# Reading a Nanobody's Interface with a LytTR Domain

The starting design is a 126-residue nanobody modelled against a LytTR family DNA-binding domain-containing protein from Nibrella. Its CDR3 loop lies along a target strand and reaches the neighboring helix, where CDR2 also rests.

Target sequence: MKIDATIIQIDHLTKILIAHIVMIEGDGNYSHLVTNTNHRHTSSTTLQKFALALPSFIRCHKHTIINPAYIVQINHPKKGLPGSLTLTLSTGALVEVSRRRAGETIQAVADTILYGQFLSDYPLVLLR

Starting nanobody: QVQLVESGGGLVQAGGSLRLSCAVSGRTDDIFMMGWFRQAPGKEREFVAGIIWELDYTYVADSAKGRFTISRDNAKNSVYLQMDSLKPEDTALYYCAALESNNILDLLRPEKFDYWGQGTQVTVSS

Computed backbone of the complex, before any changes:
């Protein structure tokens, strides 16, 4: 795996723009990168290595990291009903947040939105 | 249906402290989140701090981090904003607000809040 500020190369044939990665799901031996066009790319790199390489991605589940740019809602279960938090993505996907990670996920997404609000008030082009 | 009454505002010198209270009454079963907002003259209402009622998770805006703390008292149906190390730029009308939506991101969006108090004035002199 090779990575720079904008691109991740998962094998000698496959380069993916980081901004196009919606989420990465691990299955123990492999990681599956899901893009904004709903294409799925399999890598032999572990989810842990992707999480370290992509520190802005939010780990909402044991086997899942999410690009916060695609999160549009955090849904709490209705009062009195059992359930986990879910994320609604701009792609329409719903992703479960594990109960153990609920607090840290809420904090990370809220921080991302407030930081994103700050950046939209000071566009990155003007700051560079 | 839901009434919010703020109290605890006043005049304080820079570096001082105030504790705002928001008493919540009426049909509160559907209240999911609560927040404090403030509005200085000539400015838009801005988020200060919020709390997710059932989870006891709190969030404080960067301008207030380390200085302000939001908390609640379930027995009194009340939410508090402890304001320490106050600065003249904290001078504003402070509003308590309540939200029924279960979308946690709506905490940051004043237009999504269902109920508002009348506000309590905080004035910080230099």
């Amino acid at each position: 795996m090779k990575i720079d500020a904008t691109i991740i190369q998962i094998d000698h044939l496959t380069k993916i723009l980081i901004a196009h990665i919606v989420m990465i799901e691990g299955d123990g031996n492999y990681s599956h990168l899901v893009t904004n066009t709903n294409h799925r790319h399999t890598s032999s790199t572990t989810l842990q290595k992707f999480a370290l390489a992509l520190p802005s991605f939010i780990r909402c589940h044991k086997h899942t990291i999410i690009n916060p740019a695609y999160i549009v809602q955090i849904n709490h279960p209705k009062k009195g009903l059992p359930g986990s938090l879910t994320l609604t993505l701009s792609t329409g996907a719903l992703v479960e947040v594990s109960r153990r990670r609920a607090g840290e996920t809420i904090q990370a997404v809220a921080d991302t939105i407030l930081y994103g609000q700050f950046l939209s008030d000071y566009p990155l082009v003007l700051l560079r | 249906q839901v009434q919010l009454v703020e109290s605890g505002g006043g005049l304080v010198q820079a570096g001082g402290s105030l504790r705002l209270s928001c008493a919540v009454s009426g049909r509160t079963d559907d209240i999911f989140m609560m927040g404090w907002f403030r509005q200085a003259p000539g400015k838009e209402r801005e988020f200060v701090a919020g709390i997710i009622w059932e989870l006891d998770y709190t969030y404080v805006a960067d301008s207030a981090k380390g200085r302000f703390t939001i908390s609640r008292d379930n027995a009194k149906n009340s939410v508090y904003l402890q304001m320490d190390s106050l600065k003249p730029e904290d001078t504003a009308l402070y509003y308590c607000a309540a939200l029924e939506s279960n979308n946690i991101l709506d905490l940051l969006r004043p237009e999504k809040f269902d109920y508002w108090g009348q506000g309590t004035q905080v004035t910080v002199s230099s």

Residues are numbered sequentially along each chain, not by an antibody scheme. Binder Asn102 and Ile104 form backbone hydrogen bonds with target His76 and Ile74, respectively, while binder Tyr57, Tyr59, Leu105 and Leu108 cover the helix. All structures and outcomes here are computed predictions, untested by experiment.

Each mutant carries substitutions in the binder and is compared with the baseline, the best design so far, from which it is made.

## CDR1 and CDR2 on the loop and helix

Would Phe32 to His tighten or loosen the grip on the target?

Prediction: Neither, likely. Both rings rest against target His76, which suggests that this CDR1 contact tolerates a more polar ring. The baseline keeps Phe32.

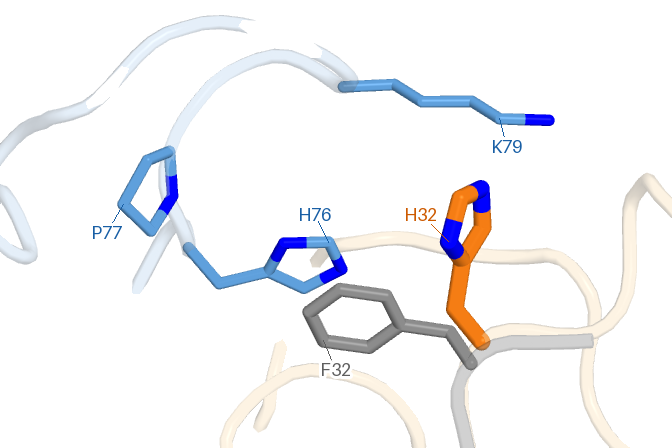
Phe32 to His, with the old side chain gray, the new one orange, and target His76, Pro77 and Lys79 blue. Only one of the repeated predictions is pictured each time, with dashes for its possible hydrogen bonds; a bond that most other predictions lack is treated as absent in the text.

How does a mutant with Tyr57 to Ile and Tyr59 to Phe fare against the baseline?

Prediction: It fares worse. Ile57 keeps target Ile106 but loses Ala102 and Gly103. Phe59, lacking a hydroxyl, loses the hydrogen bond to target Asp111, and trades contact with Asp111 and Leu114 for Ile106. Thinner coverage of the helix may be responsible, but neither substitution can be singled out.

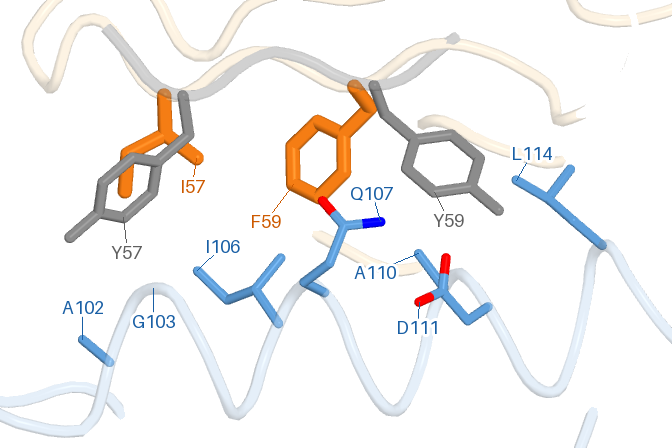
Tyr57 to Ile and Tyr59 to Phe, with target Gly103, Ile106, Asp111 and Leu114.

Does Tyr59 to Pro give a stronger binder, a weaker binder or no change?

Prediction: No appreciable change. Tyr59 touches target Gln107, Ala110, Asp111 and Leu114, whereas proline makes no lasting contact. The contacts do not explain why this loss is tolerated. Tyr59 stays.

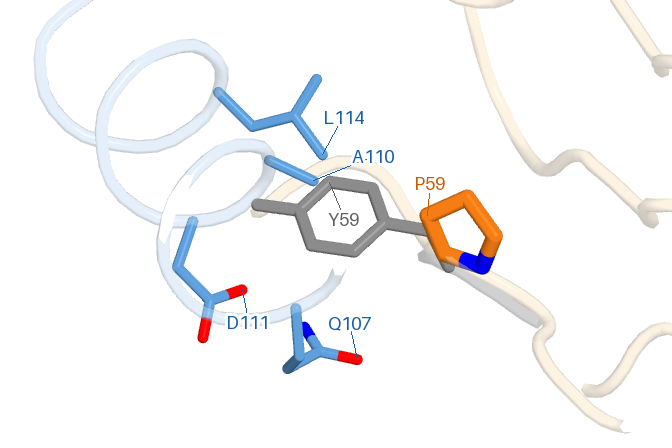
Tyr59 to Pro, with target Gln107, Ala110, Asp111 and Leu114.

## Between strand and helix

How do Ile52 to Leu and Ile104 to Tyr together rate as a change to binding?

Prediction: Very harmful, most likely. Binder Ile52 only grazes target Ile106, but Ile104 nestles among target Ile74, Leu85 and Ile106. The mutant cannot be placed reliably on the target, and this pair alone cannot show which substitution is responsible.

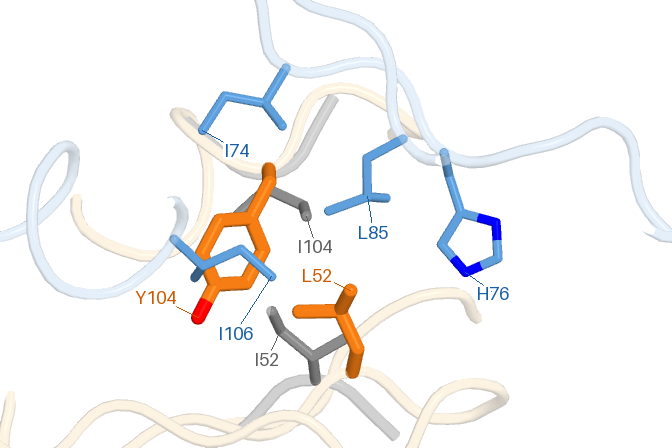
Ile52 to Leu and Ile104 to Tyr, with target Ile74, His76, Leu85 and Ile106.

Is Ile104 to Tyr alone expected to keep, gain or lose binding?

Prediction: Likely to lose a great deal. Again no dependable pose emerges, so this substitution is damaging enough by itself. A large ring with a polar tip probably cannot fit the nonpolar site that isoleucine occupies.

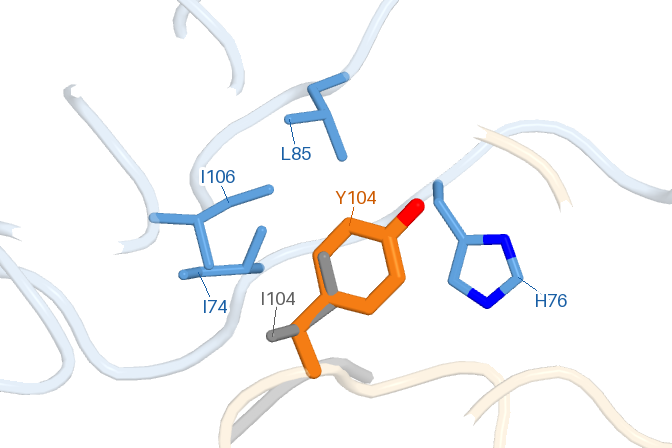
Ile104 to Tyr, with target Ile74, His76, Leu85 and Ile106.

## Along the helix

How does Tyr59 to Asp alter the interaction with the target?

Prediction: The interaction is diminished. Tyr59 hydrogen-bonds to target Asp111, while the mutant's placement is uncertain. Since proline is tolerated here, losing the ring seems an insufficient explanation. Repulsion between two nearby negative charges is more plausible.

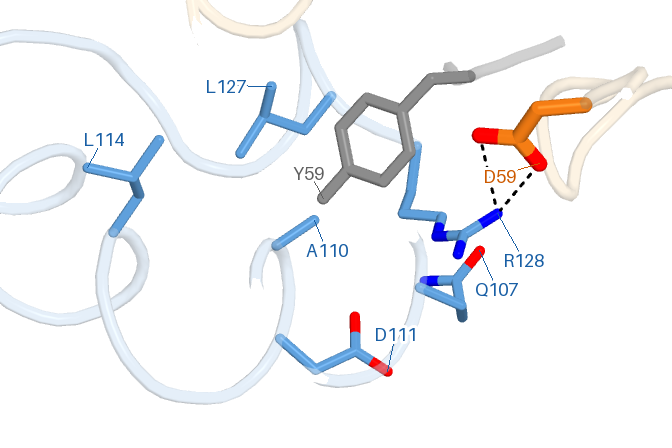
Tyr59 to Asp, with target residues including Gln107, Ala110, Asp111 and Leu114.

Would Leu108 to Phe tighten or loosen the grip?

Prediction: Tighten it. Leucine touches target Ile113 and Leu114, whereas phenylalanine lies against Ala110 and Leu114. The flat ring may suit the nonpolar surface around the small alanine. Although binder Tyr59 stops packing against target Asp111, the mutant comes out ahead, and Phe108 joins the baseline.

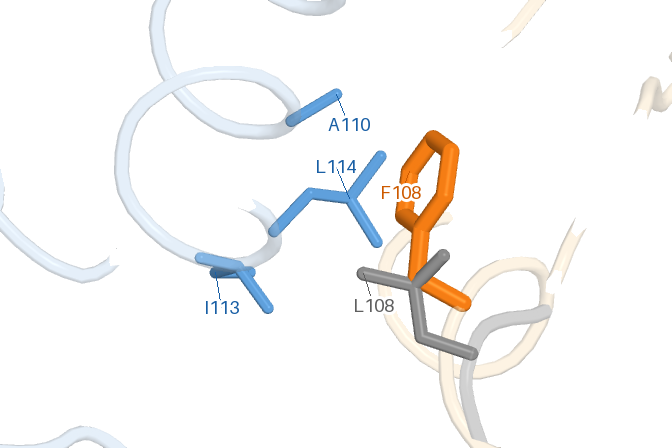
Leu108 to Phe, with target Ala110, Ile113 and Leu114.

## CDR3 and its surroundings

How does a mutant with Tyr57 to Phe and Ile104 to Val fare against the baseline?

Prediction: It fares better. Phe57 gives up tyrosine's hydrogen bond to target Gln107 and its contact with Gly103, resting against Ile106 and Gln107. The pose shifts, and the backbone hydrogen bond of binder position 104 moves from target Ile74 to Val72. Valine leaves target Leu85 and Ile106 to lie against Ile71 through Ile74, Val109 and Ile113.

The smaller side chain may permit a new alignment along the strand, even as hydrogen bonds to target His76 and Lys79 disappear. This mutant cannot apportion the credit, and both substitutions are carried forward.

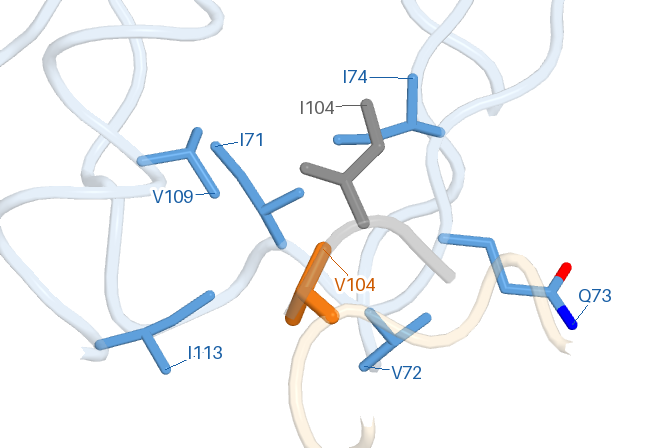
Ile104 to Val, with the old binder laid onto the new pose beside target Ile71 through Ile74, Val109 and Ile113.

Where does Leu105 to Arg belong: stronger binder, weaker binder or no change?

Prediction: Stronger binder. In the shifted pose, Leu105 only brushes target Leu126. Arginine hydrogen-bonds to the backbone of target Ala69, so its long, polar side chain seems to put an underused position to work. Arg105 enters the baseline.

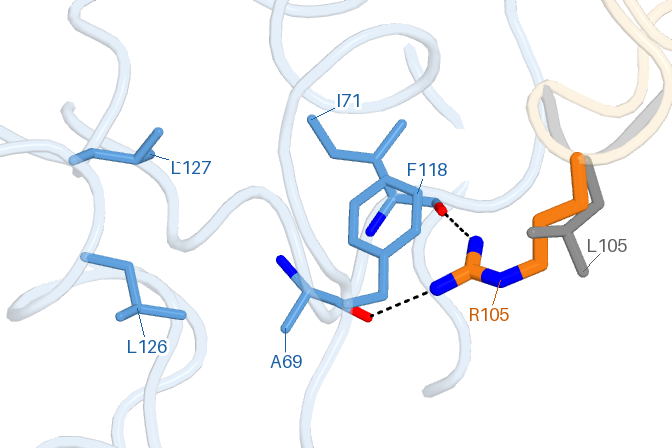
Leu105 to Arg, with target Ala69, Ile71, Phe118, Leu126 and Leu127.

How does returning Phe108 to Leu rate in this setting?

Prediction: Harmful, most likely. Both side chains now touch target Ala110, Ile113 and Leu114, and the mutant even adds contacts elsewhere. The partners alone do not explain the loss, though the ring may fit them more closely.

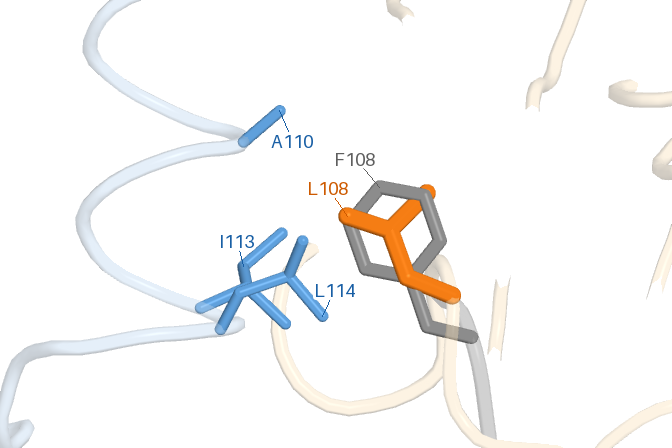
Phe108 to Leu, with target Ala110, Ile113 and Leu114.

Is a mutant with Val104 to Ile and Phe108 to Leu expected to keep, gain or lose binding?

Prediction: Likely to lose a great deal. Leu108 retains the same helix partners. Ile104 keeps the backbone bond to target Val72 but exchanges target Ile113 for Phe118. The loss exceeds that of Leu108 alone, suggesting that isoleucine's extra carbon fits poorly in this pose.

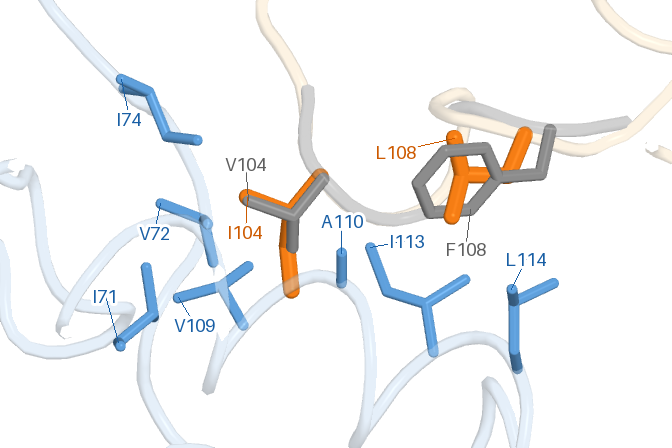
Val104 to Ile and Phe108 to Leu, with target Ile71, Val72, Ile74, Val109, Ala110, Ile113 and Leu114.

## Around the rim

How do Ile52 to Leu and Asp56 to Glu alter the interaction?

Prediction: They leave it essentially unaltered. Leu52 makes fuller contact with target Ile106, to no evident benefit, and neither acidic side chain at binder position 56 engages the target consistently. Neither substitution is kept.

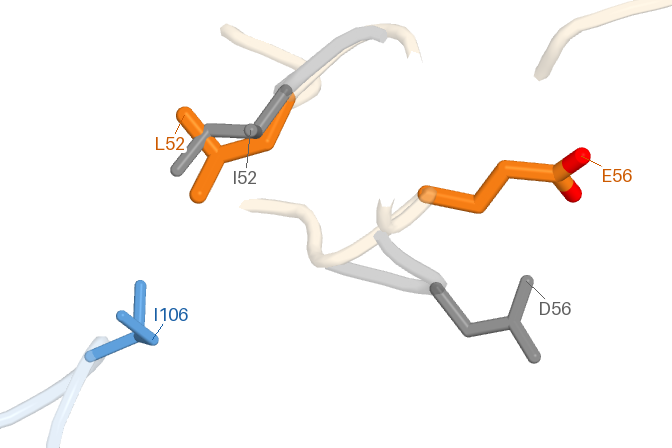
Ile52 to Leu and Asp56 to Glu, with target Ile106.

Would Phe32 to His with Asn103 to Ile tighten or loosen the grip?

Prediction: Loosen it greatly. His32 loses phenylalanine's contacts with target Ile74 and His76. Asn103 only skims target Val72 and Gln73, while Ile103 meets Pro123. The pose shifts, and binder Asn102 transfers its hydrogen bonds from target Ile74 to Leu126, so disrupted strand pairing is a likely cause. His32 is tolerated in the starting design, but that pose differs, so Ile103 cannot take sole blame.

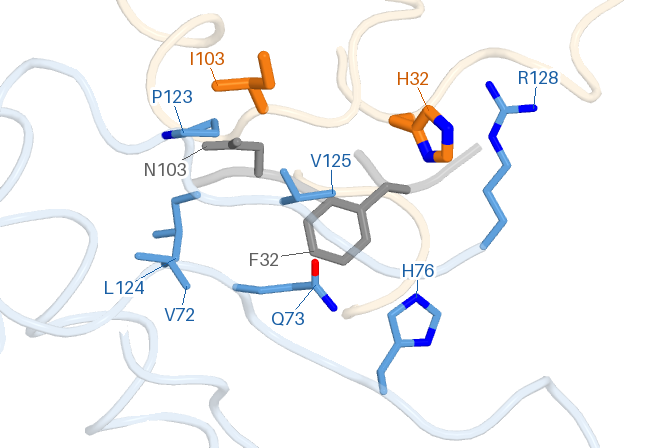
Phe32 to His and Asn103 to Ile, with target residues including Val72, Gln73, His76 and Pro123.

## The helix patch and the CDR2 tip

How does Phe108 to Val fare against the baseline?

Prediction: It fares about equally. Valine keeps target Ile113 and Leu114 but loses Ala110. Binder Phe57 moves onto target Leu85 and Ala102, while binder Tyr59 gains target Ile106 and loses its hydrogen bond to Asp111. These adjustments may compensate for the missing ring. Phe108 stays.

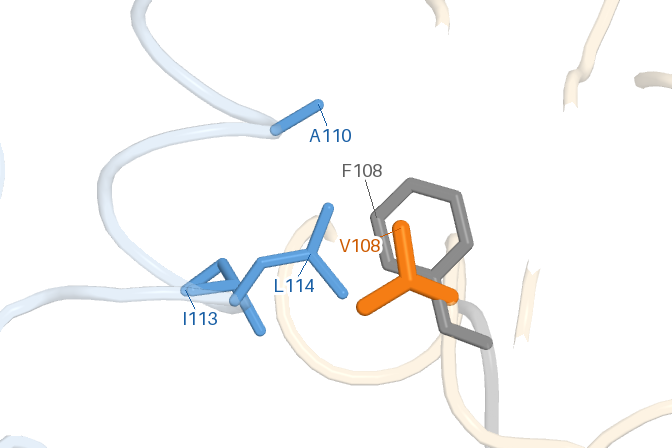
Phe108 to Val, with target Ala110, Ile113 and Leu114.

Do Glu54 to Asn and Phe108 to Met give a stronger binder, a weaker binder or no change?

Prediction: Weaker binder. Asn54 touches target His76 as glutamate does, but without the charge. Flexible Met108 keeps target Ala110 and Leu114 and loses Ile113. Either difference could contribute.

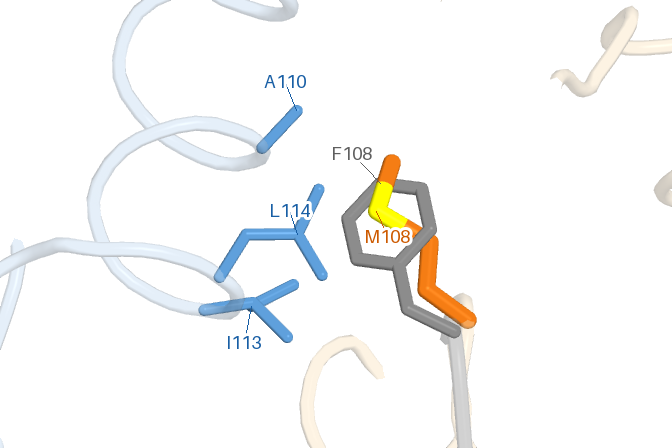
Phe108 to Met, with target Ala110, Ile113 and Leu114.

How does Asp56 to Glu rate on its own?

Prediction: Neutral, most likely. Neither residue holds a contact with the target, so a longer side chain with the same charge presumably has little to affect. Asp56 stays.

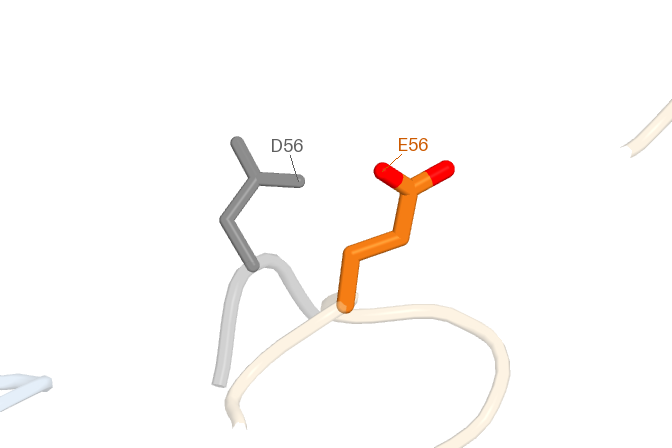
Asp56 to Glu, with no target residue near enough to draw.

## The strand edge

Is Asn102 to Trp expected to keep, gain or lose binding?

Prediction: Likely to lose a great deal. Asparagine's side chain hydrogen-bonds to target Asn75 and to the backbone of target Ile74. Tryptophan keeps the separate backbone-to-backbone bond with Ile74 and spreads over target Gln73 through His76, but forms neither side-chain bond. Broader contact apparently cannot replace a well-placed amide.

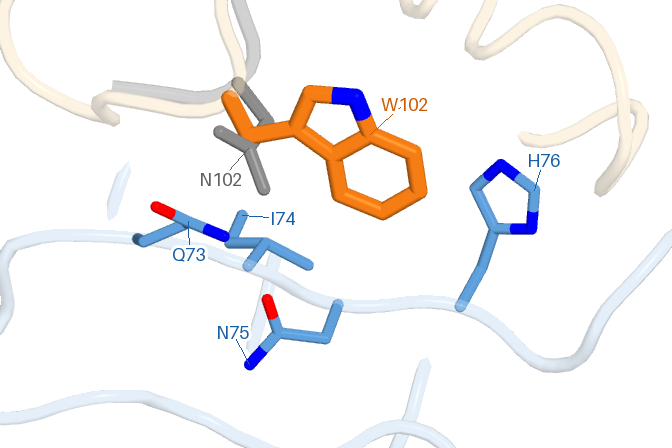
Asn102 to Trp, with target Gln73, Ile74, Asn75 and His76.

## The whole interface

The best design carries Tyr57 to Phe, Ile104 to Val, Leu105 to Arg and Leu108 to Phe. It is predicted to bind far better than the start, with a confidently modelled interface that includes framework residues Phe47 and Asp62 against target Leu114 and Tyr115, respectively.

Final nanobody: QVQLVESGGGLVQAGGSLRLSCAVSGRTDDIFMMGWFRQAPGKEREFVAGIIWELDFTYVADSAKGRFTISRDNAKNSVYLQMDSLKPEDTALYYCAALESNNVRDLFRPEKFDYWGQGTQVTVSS

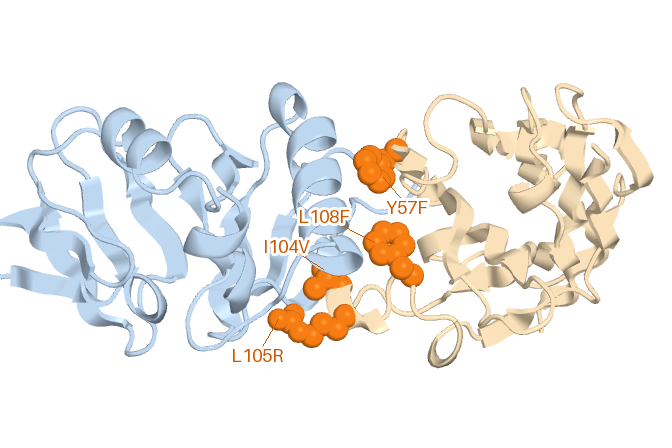
The final complex, with the target pale blue, the binder pale orange and the side chains that differ from the start as orange spheres.

The predictions favor a binder that pairs with the target's strand while covering the adjacent helix. Along the strand, they favor a small hydrogen-bonding amide at binder position 102 and compact, nonpolar valine at 104, with arginine at 105 reaching the backbone of the nearby target loop. On the helix, they favor phenylalanine at 108, where valine does about as well and leucine does worse. Phe57 and Tyr59 complete the cover, although Phe57 is tested only alongside Val104, and proline can replace Tyr59 in the starting design.

Conservative substitutions at binder positions 52 and 56 offer little. The predictions argue against bulky rings at 102 or 104, a negative charge at 59, and combinations that pull Asn102 off the target's strand.